# Substitutions in a minibinder against an Actinomycetota DUF3558 protein

The covered surface of the target, a DUF3558 domain-containing protein from an Actinomycetota bacterium, spans a strand face bearing aromatic side chains, an alanine-rich helix with acidic residues nearby, and a loop of glycines and arginines. A 63-residue minibinder lays two helices across it. All structures and binding effects described here are computed, not measured.

Target sequence: MRRTALLGCILLALAACGDGTTGSPSSAATSTTAPAEETTTLPATTLPATTLPATTTTAPPPPDPCDLLTPEEVASATGLEVAEVLPDPPLYCIFDFGPDAGVSLFVAVDDGQGRLAGPEAVFAAYMELLDEGEAEEIDGLGEAALYAPDFRGLAVDAGGGRLIALGVNGGRRSLADPRDALVQLAATALERL

Starting binder: MDALLSFYLFNKRRLQSVIKEDEEEKKDPDFTDEDEKEGKELIEKWKRFLAILLRQIIESKKQ

Structure prediction before any mutation:
Amino acid sequence: MRRTALLGCILLALAACGDGTTGSPSSAATSTTAPAEETTTLPATTLPATTLPATTTTAPPPPDPCDLLTPEEVASATGLEVAEVLPDPPLYCIFDFGPDAGVSLFVAVDDGQGRLAGPEAVFAAYMELLDEGEAEEIDGLGEAALYAPDFRGLAVDAGGGRLIALGVNGGRRSLADPRDALVQLAATALERL
Amino acid sequence: MDALLSFYLFNKRRLQSVIKEDEEEKKDPDFTDEDEKEGKELIEKWKRFLAILLRQIIESKKQ
Repeated sequence: MRRTALLGCILLALAACGDGTTGSPSSAATSTTAPAEETTTLPATTLPATTLPATTTTAPPPPDPCDLLTPEEVASATGLEVAEVLPDPPLYCIFDFGPDAGVSLFVAVDDGQGRLAGPEAVFAAYMELLDEGEAEEIDGLGEAALYAPDFRGLAVDAGGGRLIALGVNGGRRSLADPRDALVQLAATALERL
Repeated sequence: MDALLSFYLFNKRRLQSVIKEDEEEKKDPDFTDEDEKEGKELIEKWKRFLAILLRQIIESKKQ
């Protein structure tokens, strides 16, 4: 049996936004179709276009989480030398400190392009931990940041619908309280988004 | 794959590692009854966190 009531309070605030105007914002559709595109015949142009590679494309490809932090930065923040960097697609990069340390650090990034509630839902989960006294707010980090000490995990709202998450797995004796290291690394990762 | 589902699955793997680490700690000659209690409590907190994530996945489908 859980305190679903706590949940309701927080989710209530978020849920209130979940409906209403879903469509409205993207009403861009209103005129999207206006093939107003260059329909102008004005060919005046010899097609310069060379090719219209969908230059428009979406935003740049999402950042590779392994590029957000270097092994040297991870080592400086944690005091542990990185033995191996292991990509774990689609979202994660793992910095393994070797078998003697028995601990690893991960960083994950969601670039927000899907806009499918991913970052909001991760934060809603961390907000639920906060409401139950199992997480703490970290001031001055991204637009909002929550650290959950029992899980040694940090979630950061990087703005623009993007999320950075960091955490530590294993090694409870080697890196029992990684809070400050994770905050330092998150700030570094944010500069590279 | 949905980023939230990826987050859930990754954290599920983390819990499996926590359970494995808890079993290894029981081999430590300094392991105490309090350590056992703390390990059990941590595993239950992890299970609750995963349940929260799963519920959030379900709610994200309200679109």

Every substitution is in the binder. Each candidate is built from and compared with the parent sequence, the best design up to that point.

## Arg13Val + Arg14Glu + Lys45Met + Phe49Leu

This candidate's interface is likely far worse than that of the parent sequence, and it has no reliable pose. In the parent, Arg13 and Lys45 form salt bridges with target Asp88 and Asp150, Arg14 hydrogen-bonds to the target backbone at Phe151 and Val168, and Phe49 rests on target Tyr126, Leu129 and Phe151. Removing positive charge and an aromatic ring probably suits this acidic, aromatic surface poorly, though no substitution is isolated.

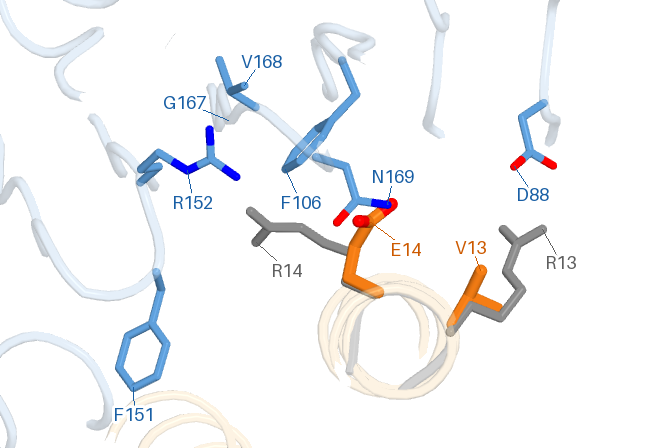
Arg14Glu and Arg13Val, laid onto the parent's pose near target Asp88, Phe151 and Val168, with old side chains gray, new ones orange and target residues blue. Dashes in these pictures mark polar contacts in a single prediction; a bond that most other predictions lack is treated as absent in the text.

## Ser6Ala + Lys45Asp + Phe49Ile + Ile52Val

This variant is predicted to bind far worse. Asp45 puts a negative charge beside target Glu134 and Asp150, so repulsion plausibly replaces the lysine's salt bridge. In a shifted pose, Ile49 gains target Ala125 but loses Tyr126, while Ala6 and Val52 extend to target Pro90 and Ala124, respectively.

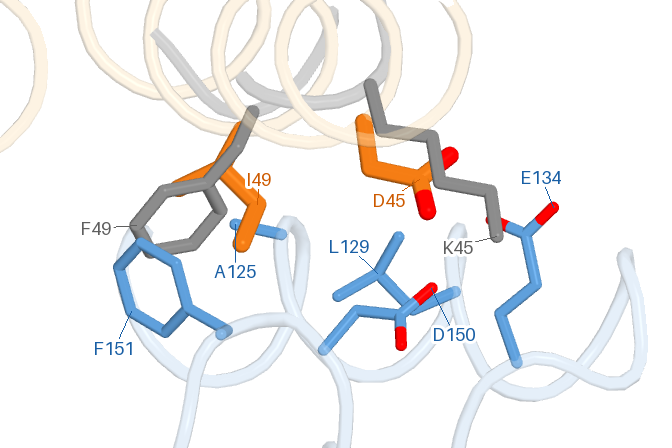
Phe49Ile and Lys45Asp near target Glu134, Asp150 and Phe151, with the parent laid onto the new pose.

## Leu4Ala + Phe49Tyr + Gln56Lys + Ser60Ile

These substitutions produce tighter predicted binding than the parent sequence. Lys56 keeps the glutamine's packing on the target's helical alanines and adds a salt bridge to target Glu128. Ile60 lies against target Glu120 and Ala121, where serine only grazed Ala117. Tyr49 retains target Tyr126 and Phe151, exchanging Leu129 for Ala125, and Ala4 gives up the leucine's contacts.

The pose shifts, and binder Asn11 and Glu21 gain hydrogen bonds to target Tyr92 and the Arg172 backbone, respectively. Better coverage of the target helix may explain the gain, but credit cannot be divided. This candidate becomes the parent sequence.

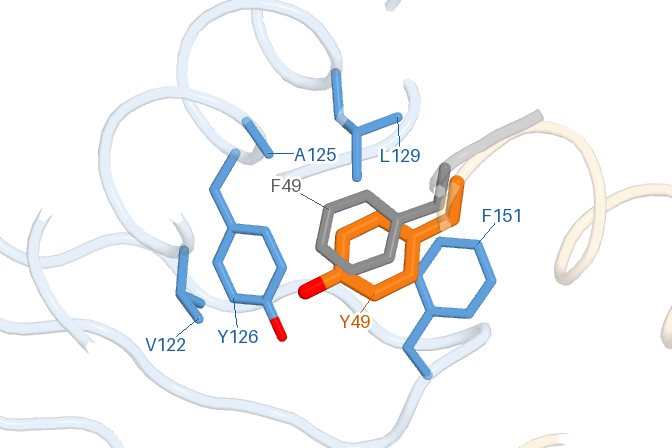
Phe49Tyr beside target Ala125, Tyr126, Leu129 and Phe151.

## Asp28Asn

The interface with Asp28Asn is likely about as good as the parent's. This binder loop position loses its salt bridge to target Arg173, and binder Glu21 loses its hydrogen bond to the Arg172 backbone. Both appear dispensable here, perhaps because water competes for exposed polar groups. The parent is retained.

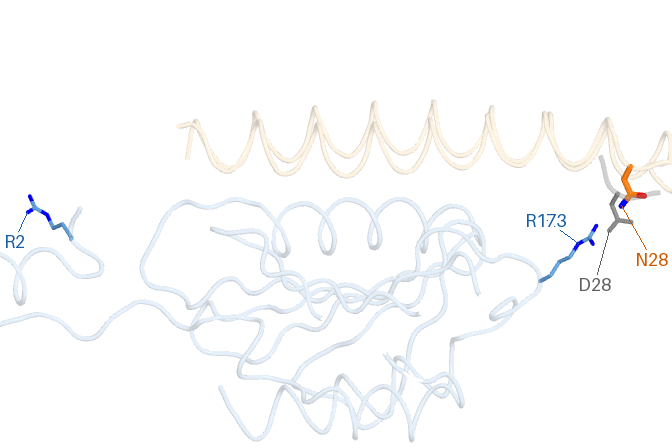
Asp28Asn with target Arg2 and Arg173.

## Tyr49Met

The Tyr49Met variant is predicted to bind worse. Tyrosine spans target Ala125, Tyr126 and Phe151, whereas methionine holds only Phe151. Elsewhere, binder Ile57 gains target Ala121 and binder Asn11 loses its hydrogen bond. A broad, rigid ring seems to fill this aromatic site better than a flexible chain, and tyrosine stays.

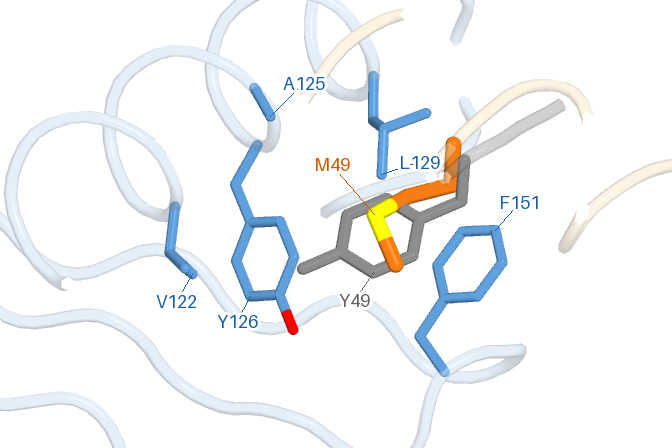
Tyr49Met among target Ala125, Tyr126 and Phe151.

## Glu21Asp + Asp30Glu + Arg48Tyr + Tyr49Asp

Compared with the parent sequence, this set gives far looser predicted binding and no dependable pose. Asp49 places a charge where a ring met hydrophobic surface, a plausible main cause. However, Tyr48 also removes salt bridges to target Glu132 and Glu134, and Asp21 shortens a side chain that reached the target backbone at Gly171 and Arg172. Binder Asp30 had no lasting contact.

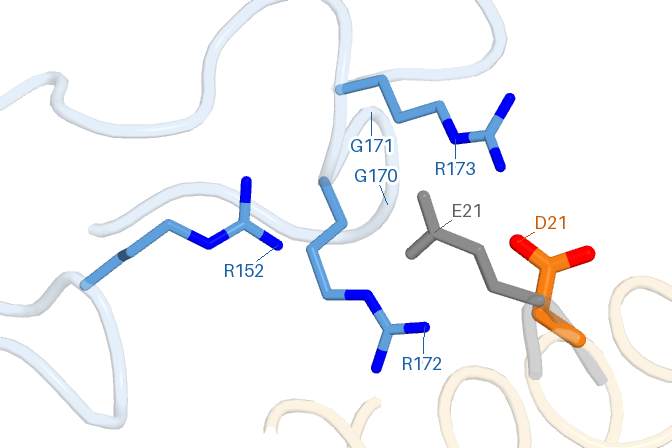
Glu21Asp, laid onto the parent's pose near target Gly170, Gly171 and Arg172.

## Ala3Leu + Phe7Leu + Asp28Ile + Leu53Asp

This interface is likely far worse than the parent's, and the binder cannot be placed reliably. Leu53 lay on target Ala121 and Val122, where burying an aspartate should be costly. The other substitutions enlarge the marginally contacting Ala3, remove the Phe7 ring from target Leu91, Tyr92, Gly118 and Val122, and neutralize position 28, which was tolerated earlier with asparagine.

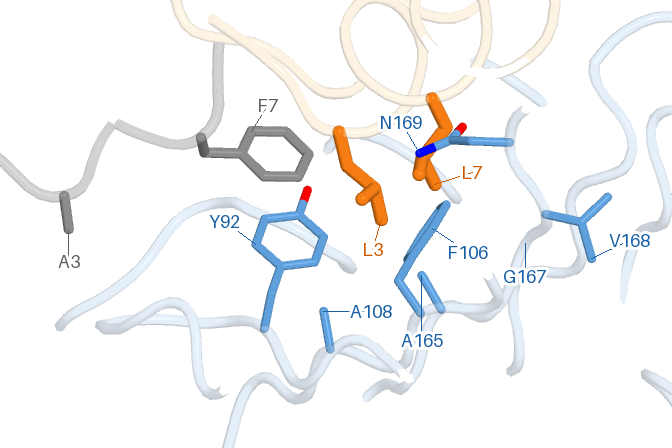
Phe7Leu and Ala3Leu, laid onto the parent's pose, with target Tyr92, Phe106 and Val168.

## Ser17Ala + Asp22Asn + Leu42Ile + Lys45Ser

This variant is expected to bind worse. Ser45 only brushes target Asp150 and Phe151, losing both the lysine's packing and its salt bridge, which is the likeliest explanation. Ile42 still meets target Asp150, while positions 17 and 22 lose faint contacts. The pose shifts, giving binder Ser6 and Phe7 new packing but separating binder Glu21 from target Arg172.

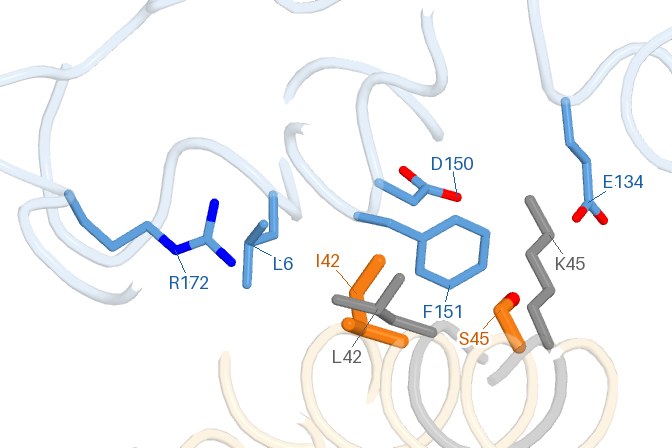
Lys45Ser and Leu42Ile near target Glu134, Asp150 and Phe151.

## Leu42Phe + Lys45Gln + Arg48Pro + Ile57Met

These changes produce far looser predicted binding than the parent sequence, with no credible pose. Gln45 and Pro48 remove positive charges facing target Asp150, Glu132 and Glu134, and a mid-helix proline may distort the binder's second helix. Phe42 adds bulk where leucine met target Asp150, while Ile57 had only marginal contact.

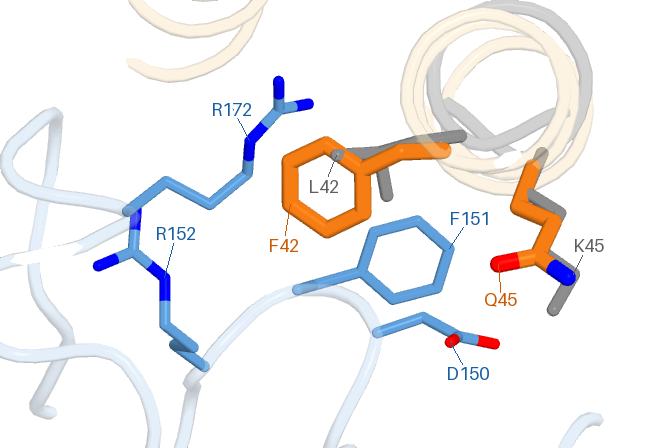
Leu42Phe and Lys45Gln, laid onto the parent's pose beside target Asp150 and Phe151.

## Phe7Pro

The interface with Phe7Pro is likely better than that of the parent sequence. Proline keeps target Leu91 and Gly118 but gives up Tyr92 and Val122, and binder Asn11 loses its hydrogen bond as the pose shifts. These contacts do not explain the gain. Proline is more easily accommodated near the start of a helix, and its compact ring may let the binder settle differently. This candidate becomes the parent.

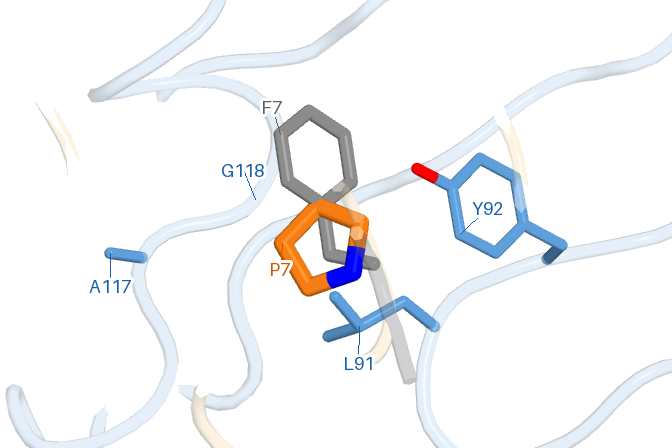
Phe7Pro near target Leu91, Tyr92 and Gly118, with the parent laid onto the new pose.

## Asp28Val + Asp30Trp + Lys47Leu + Lys61Asp

This variant is predicted to bind far worse and has no reliable pose. None of these positions steadily touches the target in the parent, so lost contacts offer no explanation. Replacing charged residues with hydrophobic ones may disturb the binder's own structure.

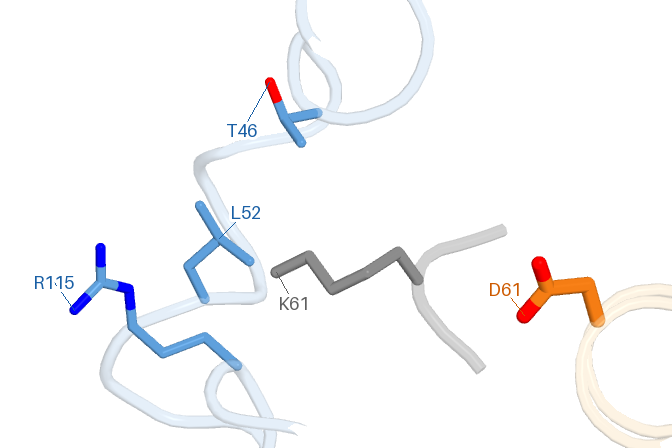
Lys61Asp, laid onto the parent's pose, with target Thr46, Leu52 and Arg115.

## Asp2Ser + Phe10Met + Glu21Ile + Lys26Thr

Relative to the parent sequence, these substitutions give far looser predicted binding, and no convincing pose emerges. Met10 removes the ring that lay on target Tyr92, Ile94 and Phe106, and Ile21 cannot form the glutamate's salt bridge with target Arg172. Either loss could matter, whereas binder Asp2 and Lys26 had no persistent contacts.

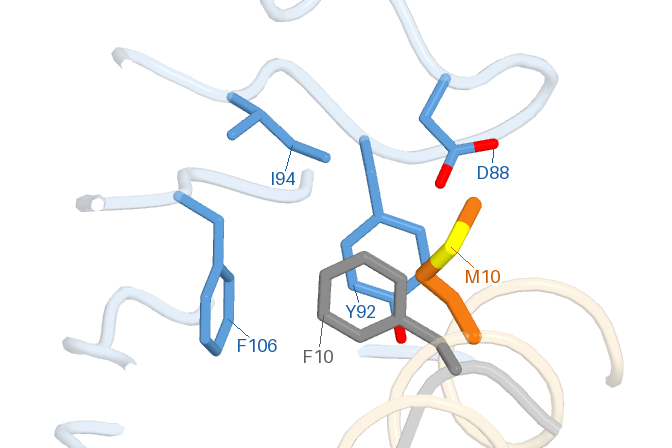
Phe10Met, laid onto the parent's pose against target Tyr92, Ile94 and Phe106.

## Lys12Gln

The interface with Lys12Gln is likely about equal to the parent's. Neither side chain steadily touches the target, and both suit an exposed helical position. The parent is retained.

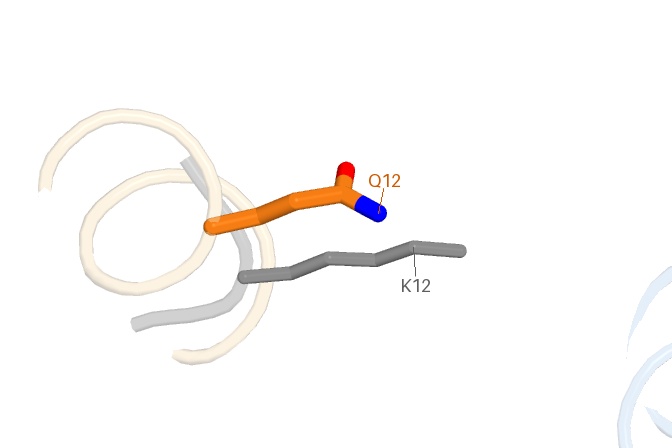
Lys12Gln, with no target residue close enough to be drawn.

## Glu38Lys

The Glu38Lys variant is predicted to bind about as well as the parent, which again stays. This position in the second helix has no lasting target contact with either charge, probably explaining its tolerance.

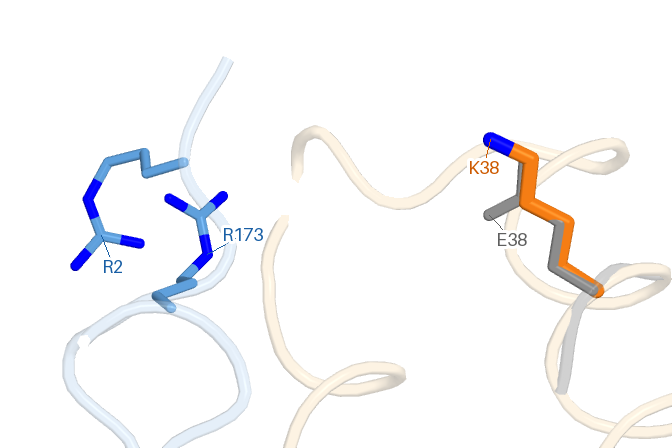
Glu38Lys with target Arg2 and Arg173.

## Ser6Ala + Lys12Gln + Arg13Lys + Asp22Ile

Compared with the parent sequence, this set produces tighter predicted binding. Ala6 rests against target Pro90, which serine only skimmed. Lys13 loses the arginine's salt bridge to target Asp88, Ile22 remains marginal at target Arg172, and Gln12, neutral when tried alone, stays clear. Alanine's packing and helix preference may help, although it also appeared in an earlier, much poorer candidate and is never isolated. This set becomes the parent.

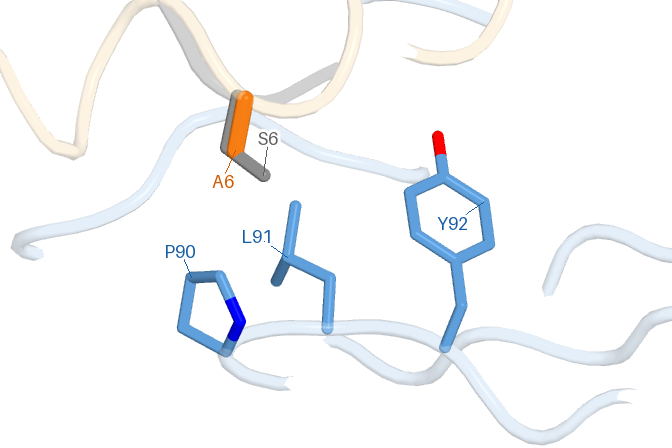
Ser6Ala beside target Pro90, Leu91 and Tyr92.

## Ala6Leu + Arg14Ser + Ile52Phe + Arg55Ala

This interface is likely worse than that of the parent sequence. Ser14 hydrogen-bonds to target Asn169 but loses the arginine's packing on Phe106 and its backbone bonds to Phe151 and Val168. Ala55 gives up a salt bridge to target Glu128. Leu6 adds target Leu91, and Phe52 keeps the isoleucine's partners, target Ala125 and Glu128. The extra bulk apparently fails to offset the lost arginines, and the parent stays.

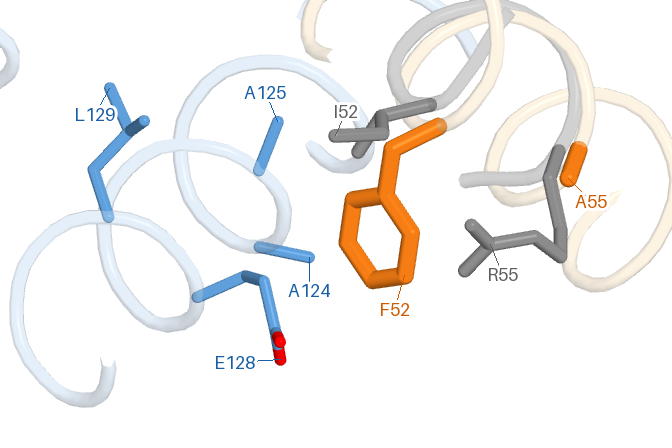
Ile52Phe and Arg55Ala near target Ala124, Ala125 and Glu128.

## What the target wants from a binder

The best design carries Leu4Ala + Ser6Ala + Phe7Pro + Lys12Gln + Arg13Lys + Asp22Ile + Phe49Tyr + Gln56Lys + Ser60Ile. Its modelled interface is confident, and it is predicted to bind far better than the starting binder.

Final binder: MDAALAPYLFNQKRLQSVIKEIEEEKKDPDFTDEDEKEGKELIEKWKRYLAILLRKIIEIKKQ

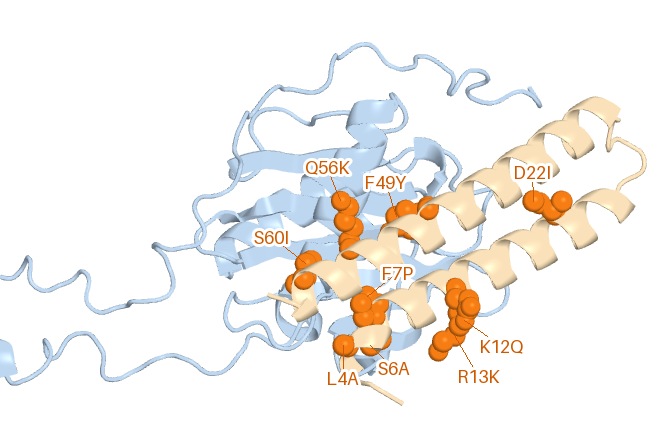
The final complex, with the target pale blue, the binder pale orange and side chains that differ from the start as orange spheres.

On the first helix, the predictions favor compact Ala6 and Pro7 against target Pro90 and Leu91, aromatic Phe10 on target Tyr92, Ile94 and Phe106, and a long Arg14 reaching the target backbone. Binder Glu21 and Glu25 complement the target loop bearing Arg172 and Arg173.

On the second helix, they favor an aromatic residue at position 49, beside target Tyr126 and Phe151, with binder Trp46 also on Phe151. Hydrophobic Ile52, Leu53 and Ile60 cover the target's alanine-rich helix, and positive Lys45, Arg55 and Lys56 meet target Asp150 and Glu128. Binder positions 12 and 38 tolerate the polar exchanges tried.

The predictions disfavor acidic residues at binder positions 14, 45, 49 or 53, loss of the ring at 10 or 49, proline midway along the second helix, and several hydrophobic replacements away from the interface. Only positions 7 and 49 show an effect in single substitutions, so the remaining preferences are inferred from grouped changes and modelled contacts.